# Design review: a nanobody against a winged helix-turn-helix domain

The target is a winged helix-turn-helix domain-containing protein from Bacillota, a member of a fold family best known for binding DNA. The binder is a nanobody of 126 residues. Both chains are numbered sequentially from their first residue, not by an antibody scheme.

Target sequence: MNQSFSLGDLYIDYDKRIVTVVGKAVHLTPIEYRIIVLLSLNAGTVLTHEFLCRELWGPYAGKSKALRVNVANLRRKIEKNTADPQYILTEMGVGYRMLEEI

Starting design: EVQLLESGGGLVQAGDSLRLSCAASGRTSSIKGMGWFRQAPGKEREFVAAIILGLDTTYYADSVKGRFTISRDNAKNTVYLQMNSLKPEDTAIYYCAAGRKGLGGRYDLPDEYNYWGQGTQVTVSS

Predicted structure:
């Protein structure tokens, strides 16, 4: 099953593990890549801090600060303006959500 | 749209193994996650296993963990459930399901799945 995600200028090829913005490849760390894949596969749904931390670092990790840092770094690589993000939205006190492709 | 067809069910003895297959056809590029559920007579449908396509992360119900393995074959658009060390309690109709989203941490909820197969019977005798 060949799978990809497109939203605005953001494109992800899940099979090749390639991320592009405006057609240019973006280098993501392994954690950043896993975050964007988890969010894009669940576009439109809020993924909680607890869920994301468990998927990234396993049960009992409790790494909310590390998650926030990695999301901030990811935003700097894919968002035109990190103060007004267009792909990855913060749901205050809950987690993060990617906009849904329609 | 998406069609799911289960196969590989049958009658086996306790301790035996079976491999179920779920072949997906149609708009398979829309599928982000797949799972297996089962329903014994007189009981509610229960979660067995799920796989998130793209990361290949897998999840299992506690009752099958260590005995069952979910996997996929991209070339065949097929998901498998390898069932080892079968017990009479595993007797059920097994349903394959597919979701248009990556299941959002709710992989064990039937409502997260958009497409369902018709099921395949697995019967484990003592």
């Amino acid at each position: 099953m060949n799978q990809s995600f497109s939203l605005g200028d953001l494109y992800i090829d899940y099979d090749k593990r390639i991320v592009t913005v405006v057609g240019k490849a973006v280098h993501l760390t392994p954690i950043e890549y896993r975050i964007i894949v988890l969010l894009s596969l669940n576009a439109g749904t809020v993924l909680t801090h607890e869920f994301l931390c468990r998927e990234l670092w396993g049960p009992y990790a409790g790494k909310s600060k590390a998650l926030r840092v990695n999301v901030a770094n990811l935003r700097r690589k894919i968002e035109k303006n990190t103060a007004d993000p267009q792909y990855i939205l913060t749901e205050m006190g809950v987690g993060y959500r990617m906009l849904e492709e329609i | 749209e998406v069609q799911l067809l289960e196969s590989g069910g049958g009658l086996v003895q306790a301790g035996d193994s079976l491999r179920l297959s779920c072949a997906a056809s149609g708009r398979t590029s829309s599928i982000k996650g797949m799972g297996w559920f089962r329903q014994a007579p007189g009981k509610e449908r229960e979660f067995v296993a799920a796989i998130i396509l793209g990361l290949d992360t897998t999840y299992y119900a506690d009752s099958v963990k260590g005995r069952f393995t979910i996997s996929r074959d991209n070339a065949k658009n097929t998901v498998y459930l390898q069932m080892n060390s079968l017990k009479p309690e595993d007797t059920a109709i097994y349903y394959c399901a597919a979701g248009r989203k990556g299941l959002g941490g709710r992989y064990d909820l039937p409502d997260e799945y958009n497409y369902w197969g018709q099921g395949t019977q697995v019967t484990v005798s003592s």

All structures and binding outcomes here are computed, not measured, and may be wrong.

The starting design uses all three CDRs. In CDR2, Leu55 rests against target Val37 and Leu38, Leu53 meets target Met1, and Tyr59 hydrogen-bonds to target Glu55. In CDR1, Lys32 lies along target Leu41. In CDR3, the Lys101 side chain forms a salt bridge with target Glu100 and a hydrogen bond to the backbone of target Ala43, while the backbones of Gly102, Leu103 and Gly104 hydrogen-bond around target Leu41 and Asn42. Framework residue Asn77 adds a side-chain hydrogen bond to the backbone of target Met1. The site is therefore a nonpolar helix face bordered by acidic residues, with a flexible-looking N-terminus at one edge.

## 1. Leu53Arg + Lys101Arg + Gly104Leu

This design changes one CDR2 residue and two in CDR3. Leu53 touches target Met1, Lys101 pairs with target Glu100 and reaches the backbone of Ala43, and Gly104 offers a backbone hydrogen bond to Asn42.

Binding-wise, the Leu53Arg + Lys101Arg + Gly104Leu variant is predicted to be impaired. The model settles on no reliable placement, so there are no new contacts to read. One possible reason is that leucine's bulk is hard to fit where glycine sat close to Asn42. The starting design remains the running best.

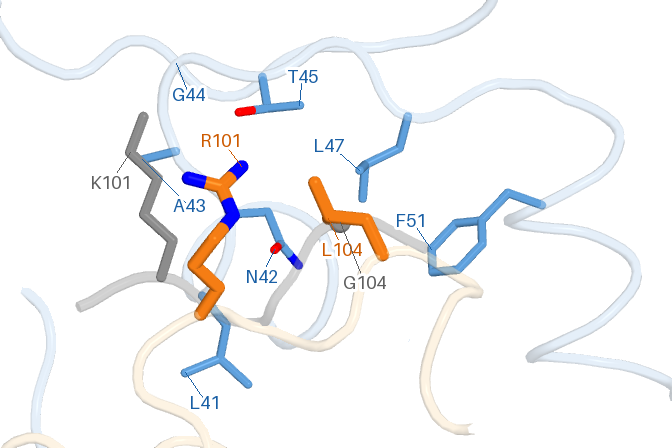
Lys101Arg and Gly104Leu, with old side chains in gray, new ones in orange and target residues, including Leu41, Asn42 and Ala43, in blue. The close-ups each come from a single predicted structure, whose polar contacts are dashed; the text counts only contacts that most of the models share.

## 2. Lys32Ile + Thr57Lys + Gly105Tyr

One substitution falls in each CDR. Lys32 lies against target Leu41, Thr57 sits at the margin of Glu55, and Gly105 makes only slight contact with Phe51.

Lys32Ile + Thr57Lys + Gly105Tyr, compared with the running best, is predicted to reduce affinity for the target. The new side chains cannot be placed with confidence. Isoleucine gives up the positive charge of Lys32, which may matter, but the three changes cannot be separated. The starting design is kept.

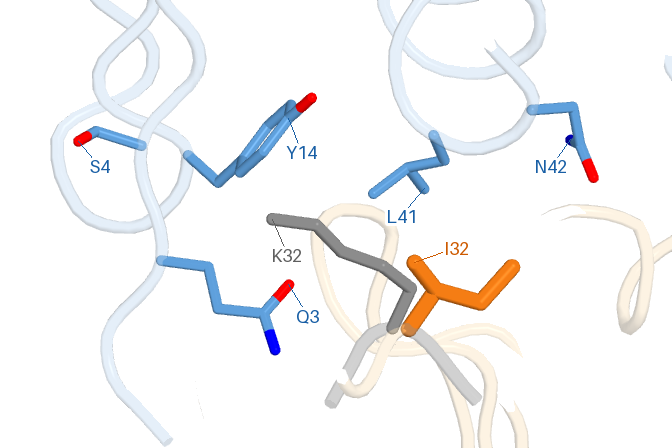
Lys32Ile in CDR1, near target Gln3, Tyr14, Leu41 and Asn42.

## 3. Asp111Glu

Asp111 is in CDR3 and has no steady contact with the target. The substitution keeps the negative charge and lengthens the side chain.

Binding of the target by this binder after Asp111Glu is expected to remain comparable. Glu111 also stays clear of the target. Elsewhere, the backbone of Thr28 gains a hydrogen bond with the backbone of target Asn2, with no clear predicted benefit. A conservative change away from the interface would be expected to matter little. The starting design stays in place.

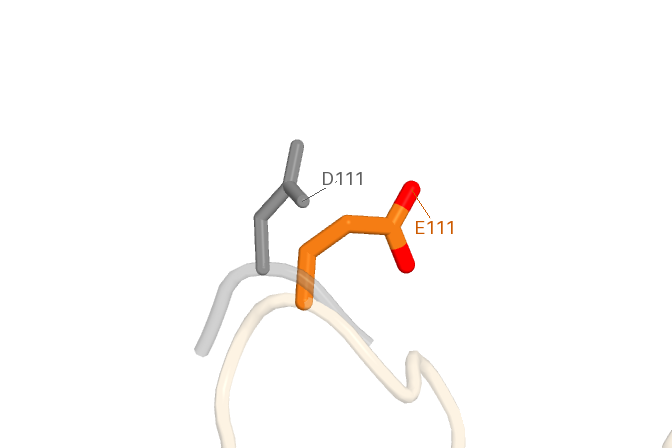
Asp111Glu in CDR3, with no target residue close enough to be drawn.

## 4. Gly54Ala + Gly104Ala

Both substitutions add a single methyl group. Gly54, in CDR2, comes only marginally near target Tyr14; Gly104, in CDR3, hydrogen-bonds to Asn42 through its backbone.

Binding-wise, the Gly54Ala + Gly104Ala variant is predicted to be improved. Ala54 now sits against both Tyr14 and Leu41, and Ala104 keeps the backbone hydrogen bond to Asn42. The added nonpolar contact at position 54 is a plausible reason, though the pair was tried only together. This design becomes the running best, carrying both alanines forward.

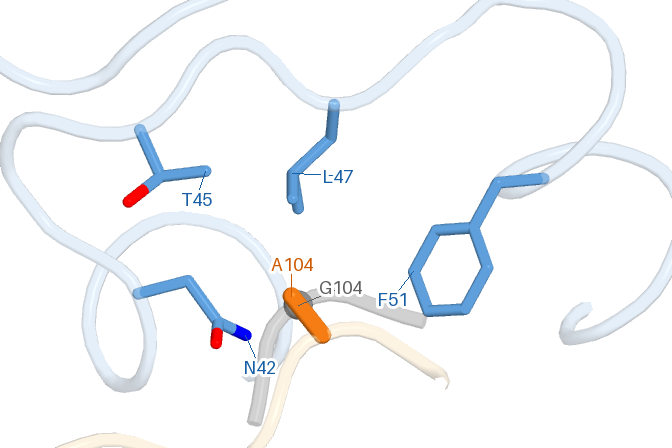
Gly104Ala in CDR3, near target Asn42, Thr45, Leu47 and Phe51.

## 5. Lys32Tyr + Ala104Val

Lys32 again contacts target Leu41, and Ala104 holds its backbone hydrogen bond to Asn42. Tyrosine brings an aromatic ring to CDR1; valine adds branching in CDR3.

Lys32Tyr + Ala104Val, compared with the running best, is predicted to reduce affinity for the target. No dependable pose emerges for either new residue. Valine's extra bulk may be awkward beside Asn42, but the tyrosine could equally be responsible. The running best is unchanged.

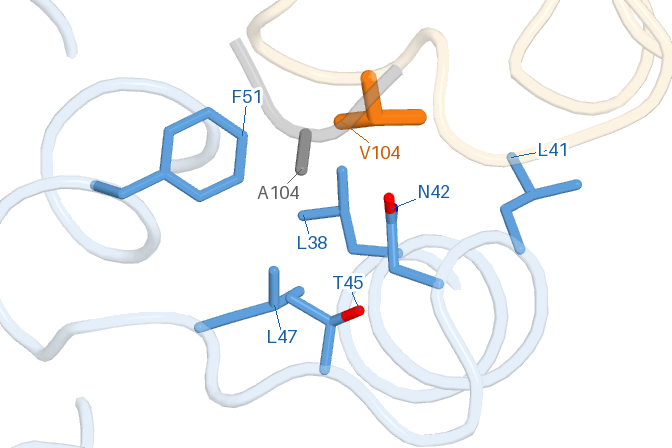
Ala104Val in CDR3, near target Leu38, Leu41, Asn42 and Phe51.

## 6. Pro110Glu

Pro110 lies in CDR3 without a steady target contact. The substitution replaces a rigid, nonpolar residue with a flexible, negatively charged one.

Binding of the target by this binder after Pro110Glu is predicted to remain comparable. Glu110 makes no steady contact either, which fits a position facing away from the interface. The running best stands.

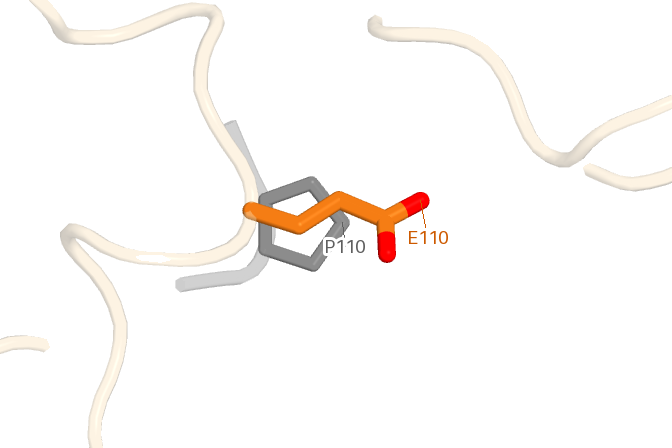
Pro110Glu in CDR3, with no target residue close enough to be drawn.

## 7. Ile31Asn + Lys32Ile + Tyr59Lys

Three contacting residues change at once. In CDR1, Ile31 rests on target Met1 and Lys32 on Leu41; in CDR2, Tyr59 hydrogen-bonds to Glu55.

Binding-wise, the Ile31Asn + Lys32Ile + Tyr59Lys variant is predicted to be severely impaired. The modelled complex gives no trustworthy new contacts. Asparagine is a polar replacement for a nonpolar side chain facing Met1, one likely cost among several. The running best is retained.

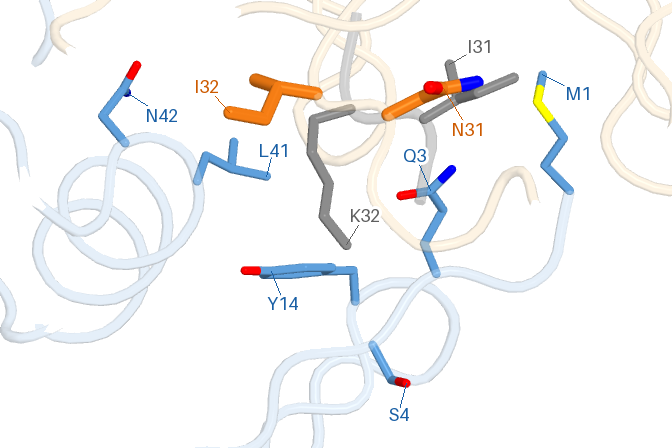
Ile31Asn and Lys32Ile, with the variant laid onto the earlier design's pose, near target Met1, Gln3, Leu41 and Asn42.

## 8. Ser29Gly + Ile31Val + Leu53Gly

Ile31 in CDR1 and Leu53 in CDR2 both contact target Met1, while Ser29 lightly approaches Asn2 and Gln3. All three substitutions make the side chain smaller.

Ser29Gly + Ile31Val + Leu53Gly, compared with the running best, is predicted to reduce affinity for the target by a wide margin. The new residues have no well-defined placement. Loss of nonpolar surface around Met1 is a reasonable explanation, without showing which change costs most. The running best carries on.

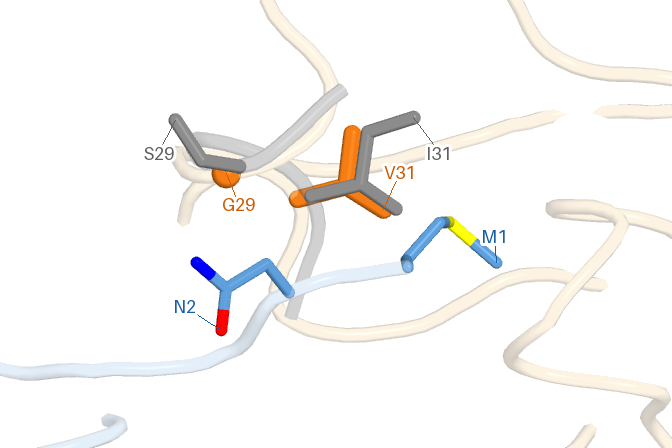
Ser29Gly and Ile31Val, with the variant laid onto the earlier design's pose, near target Met1 and Asn2.

## 9. Ala54Phe + Leu103Ile + Ala104Val

Ala54 in CDR2 fits against target Tyr14 and Leu41. In CDR3, Leu103 and Ala104 each hydrogen-bond to Asn42 through the backbone.

Binding of the target by this binder after Ala54Phe + Leu103Ile + Ala104Val is predicted to deteriorate greatly. The interface is no longer confidently modelled. Phenylalanine is much larger than alanine and may crowd Tyr14 and Leu41, though the CDR3 changes could contribute. The running best is kept.

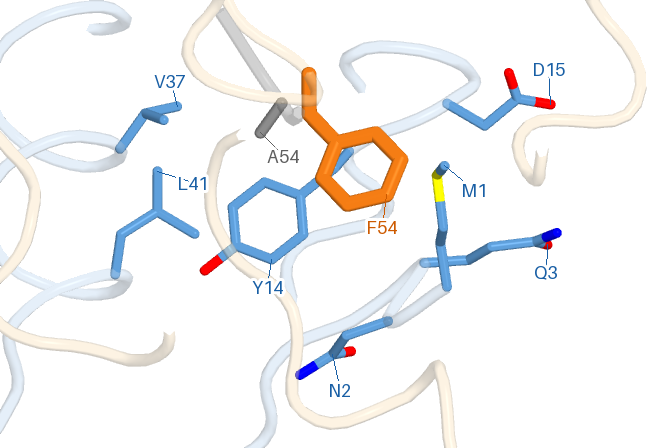
Ala54Phe in CDR2, near target Tyr14, Val37 and Leu41.

## 10. Leu53Phe + Gly99Ala + Glu112Gln

Leu53, in CDR2, touches target Met1. Gly99 and Glu112, both in CDR3, have no steady target contact; one gains a methyl group and the other loses its negative charge.

Binding-wise, the Leu53Phe + Gly99Ala + Glu112Gln variant is predicted to be improved. Phe53 still meets Met1, while Ala99 and Gln112 remain off the target. Ser29, through its backbone, and Lys32, through its side chain, gain hydrogen bonds to Gln3, and Ala104 now presses on Asn42. Against that, Met34 and Asn77 lose contacts with Met1, and Gly102 loses its backbone hydrogen bond to Asn42. Phenylalanine's larger nonpolar surface may help, but these mixed contacts don't settle the cause. All three substitutions enter the new running best.

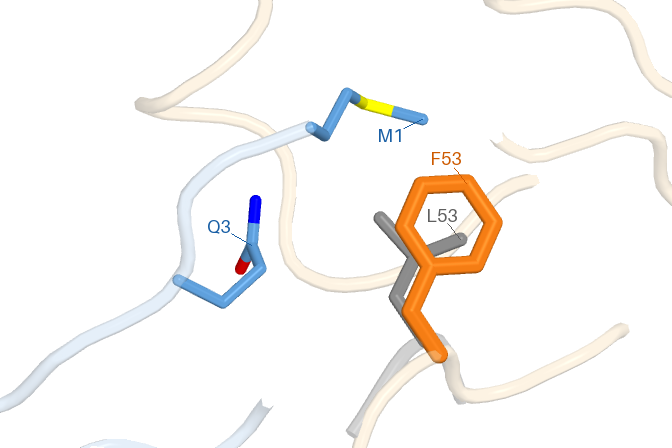
Leu53Phe in CDR2, near target Met1 and Gln3.

## 11. Ser30Ile

Ser30 is a CDR1 residue with no steady target contact. Isoleucine replaces its small polar side chain with a larger nonpolar one.

Ser30Ile, compared with the running best, is predicted to preserve affinity for the target. Ile30 finds no steady contact, so its added nonpolar surface has nothing on the target to work against. The running best does not change.

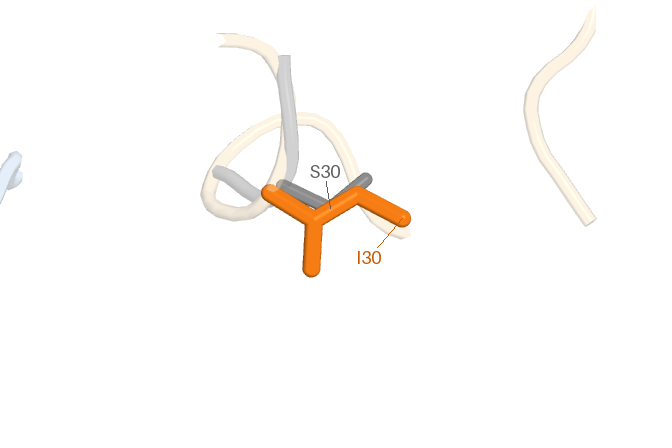
Ser30Ile in CDR1, with no target residue close enough to be drawn.

## 12. Ile52Asp + Tyr59Phe

Both positions are in CDR2. Ile52 makes slight contact with target Leu41, and Tyr59 both hydrogen-bonds to and rests against Glu55.

Binding of the target by this binder after Ile52Asp + Tyr59Phe is predicted to deteriorate sharply. Neither new side chain has a reliable position. Phenylalanine keeps the ring but lacks the hydroxyl needed to hydrogen-bond with Glu55, a probable loss; the share due to Asp52 is unknown. The running best remains.

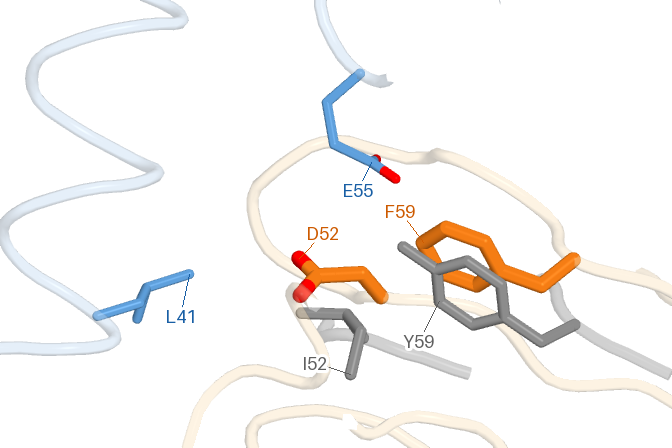
Ile52Asp and Tyr59Phe in CDR2, near target Leu41 and Glu55.

## 13. Lys101Leu + Gly102Glu + Ala104Ile

These CDR3 residues form a connected patch. Lys101 pairs with target Glu100 and the backbone of Ala43, Gly102 shares a backbone-to-backbone hydrogen bond with Leu41, and Ala104 contacts Asn42.

Binding-wise, the Lys101Leu + Gly102Glu + Ala104Ile variant is predicted to be badly impaired. The model offers no confident replacement contacts. Leucine cannot form the salt bridge with Glu100, which probably hurts, although all three changes may matter. The running best holds.

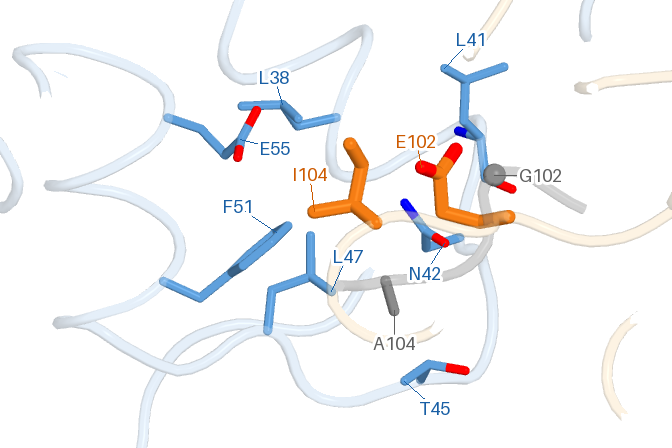
Gly102Glu and Ala104Ile, with the variant laid onto the earlier design's pose, near target Leu41, Asn42, Leu47 and Phe51.

## 14. Leu103His + Ala104Val + Gly105Tyr

Here, too, three neighbouring CDR3 residues change. Leu103 and Ala104 hydrogen-bond to target Asn42 through their backbones, and Gly105 only grazes Phe51.

Leu103His + Ala104Val + Gly105Tyr, compared with the running best, is predicted to reduce affinity for the target substantially. This time new contacts are visible: Tyr105 reaches Leu47 and Phe51 and hydrogen-bonds to Asn42 through its backbone, Val104 meets Leu41, and Thr57 hydrogen-bonds to Arg34. His103 has only weak contact. Meanwhile Lys101 loses both its salt bridge with Glu100 and its hydrogen bond to Ala43, which may outweigh the gains. The running best is retained.

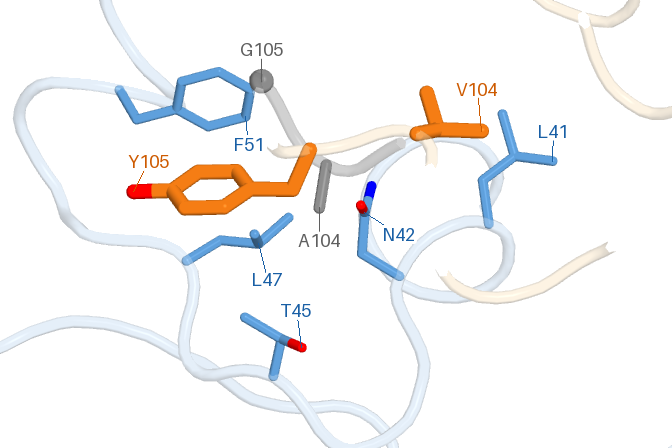
Ala104Val and Gly105Tyr, with the old binder laid onto the new pose, near target Leu41, Asn42, Leu47 and Phe51.

## 15. Gly33Ala

Gly33 is in CDR1, beside the contacting residue Lys32, but has no steady target contact itself. The substitution adds one methyl group.

Binding of the target by this binder after Gly33Ala is predicted to improve. Ala33 still makes no steady contact, so the interface does not explain the gain directly. Alanine is less flexible than glycine and may steady the loop. Gly33Ala joins the running best.

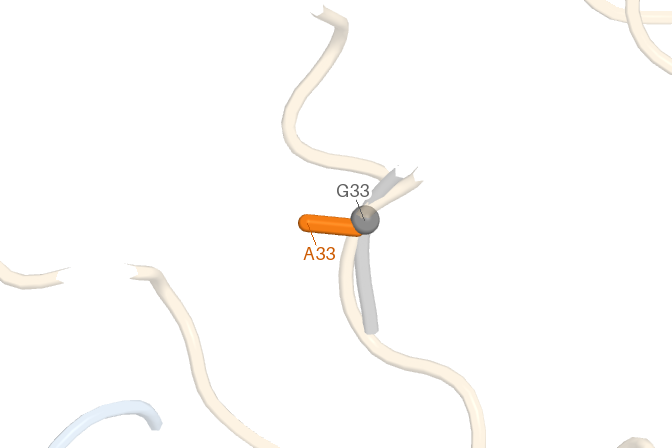
Gly33Ala in CDR1, with no target residue close enough to be drawn.

## 16. Phe53Arg + Ala104Val

In the current running best, Phe53 in CDR2 no longer shows a steady target contact, while Ala104 in CDR3 keeps its backbone hydrogen bond to Asn42.

Binding-wise, the Phe53Arg + Ala104Val variant is predicted to be strongly impaired. No confident arrangement is found for either residue. Valine may again be too bulky near Asn42, but arginine's effect cannot be excluded. The running best is not replaced.

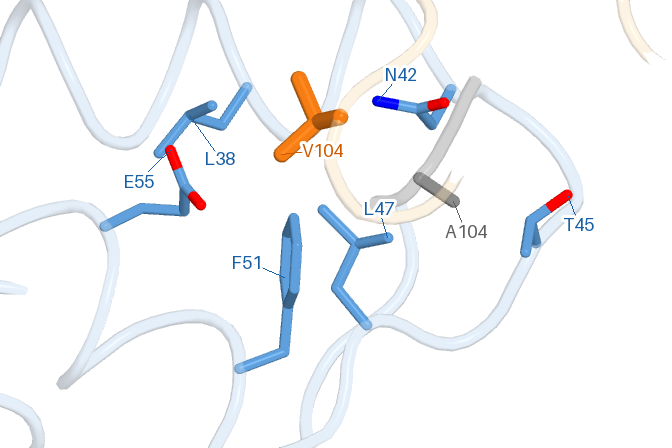
Ala104Val in CDR3, near target Leu38, Asn42, Leu47 and Phe51.

## The overall best design

The best design is the one reached with Gly33Ala. Relative to the start it carries Gly33Ala, Leu53Phe, Gly54Ala, Gly99Ala, Gly104Ala and Glu112Gln, and its predicted binding is far better.

Final design: EVQLLESGGGLVQAGDSLRLSCAASGRTSSIKAMGWFRQAPGKEREFVAAIIFALDTTYYADSVKGRFTISRDNAKNTVYLQMNSLKPEDTAIYYCAAARKGLAGRYDLPDQYNYWGQGTQVTVSS

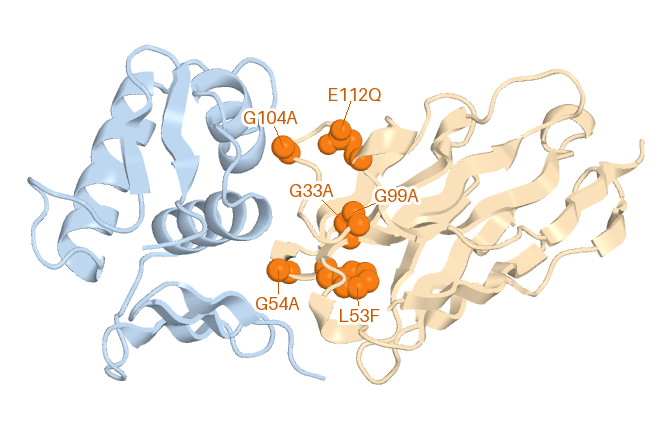
The whole final complex, with the target in pale blue, the binder in pale orange and the side chains that differ from the start as orange spheres.

## What this target wants from a binder

The predictions favor a nonpolar CDR2 surface against the target's helix face. Leu55 covers target Val37, Leu38 and Leu41, and a small alanine at 54 fits beside Tyr14 and Leu41; the one design with phenylalanine there fares far worse, alongside other changes. At 53, a large nonpolar residue looks preferable to arginine or glycine, though every test was combined. Tyr59 is best kept for its hydrogen bond to Glu55, since both designs that replace it lose heavily.

In CDR1, the predictions favor keeping Ile31 and Lys32, near the target's N-terminus and Leu41. Alanine at 33 is the clearest single gain, despite making no contact.

In CDR3, a positively charged Lys101 suits Glu100, and the backbones of residues 102 to 104 should stay free to hydrogen-bond around Leu41 and Asn42. Position 104 appears to want alanine: designs with valine, leucine or isoleucine there all do worse, always with partner changes. Tyrosine at 105 appears only in losing combinations, even when it gains contacts.

Positions 30, 110 and 111 tolerate the single changes tried, so they offer little leverage. The main things to avoid are bulk at 54 and 104, and the loss of Lys101's charge or Tyr59's hydroxyl.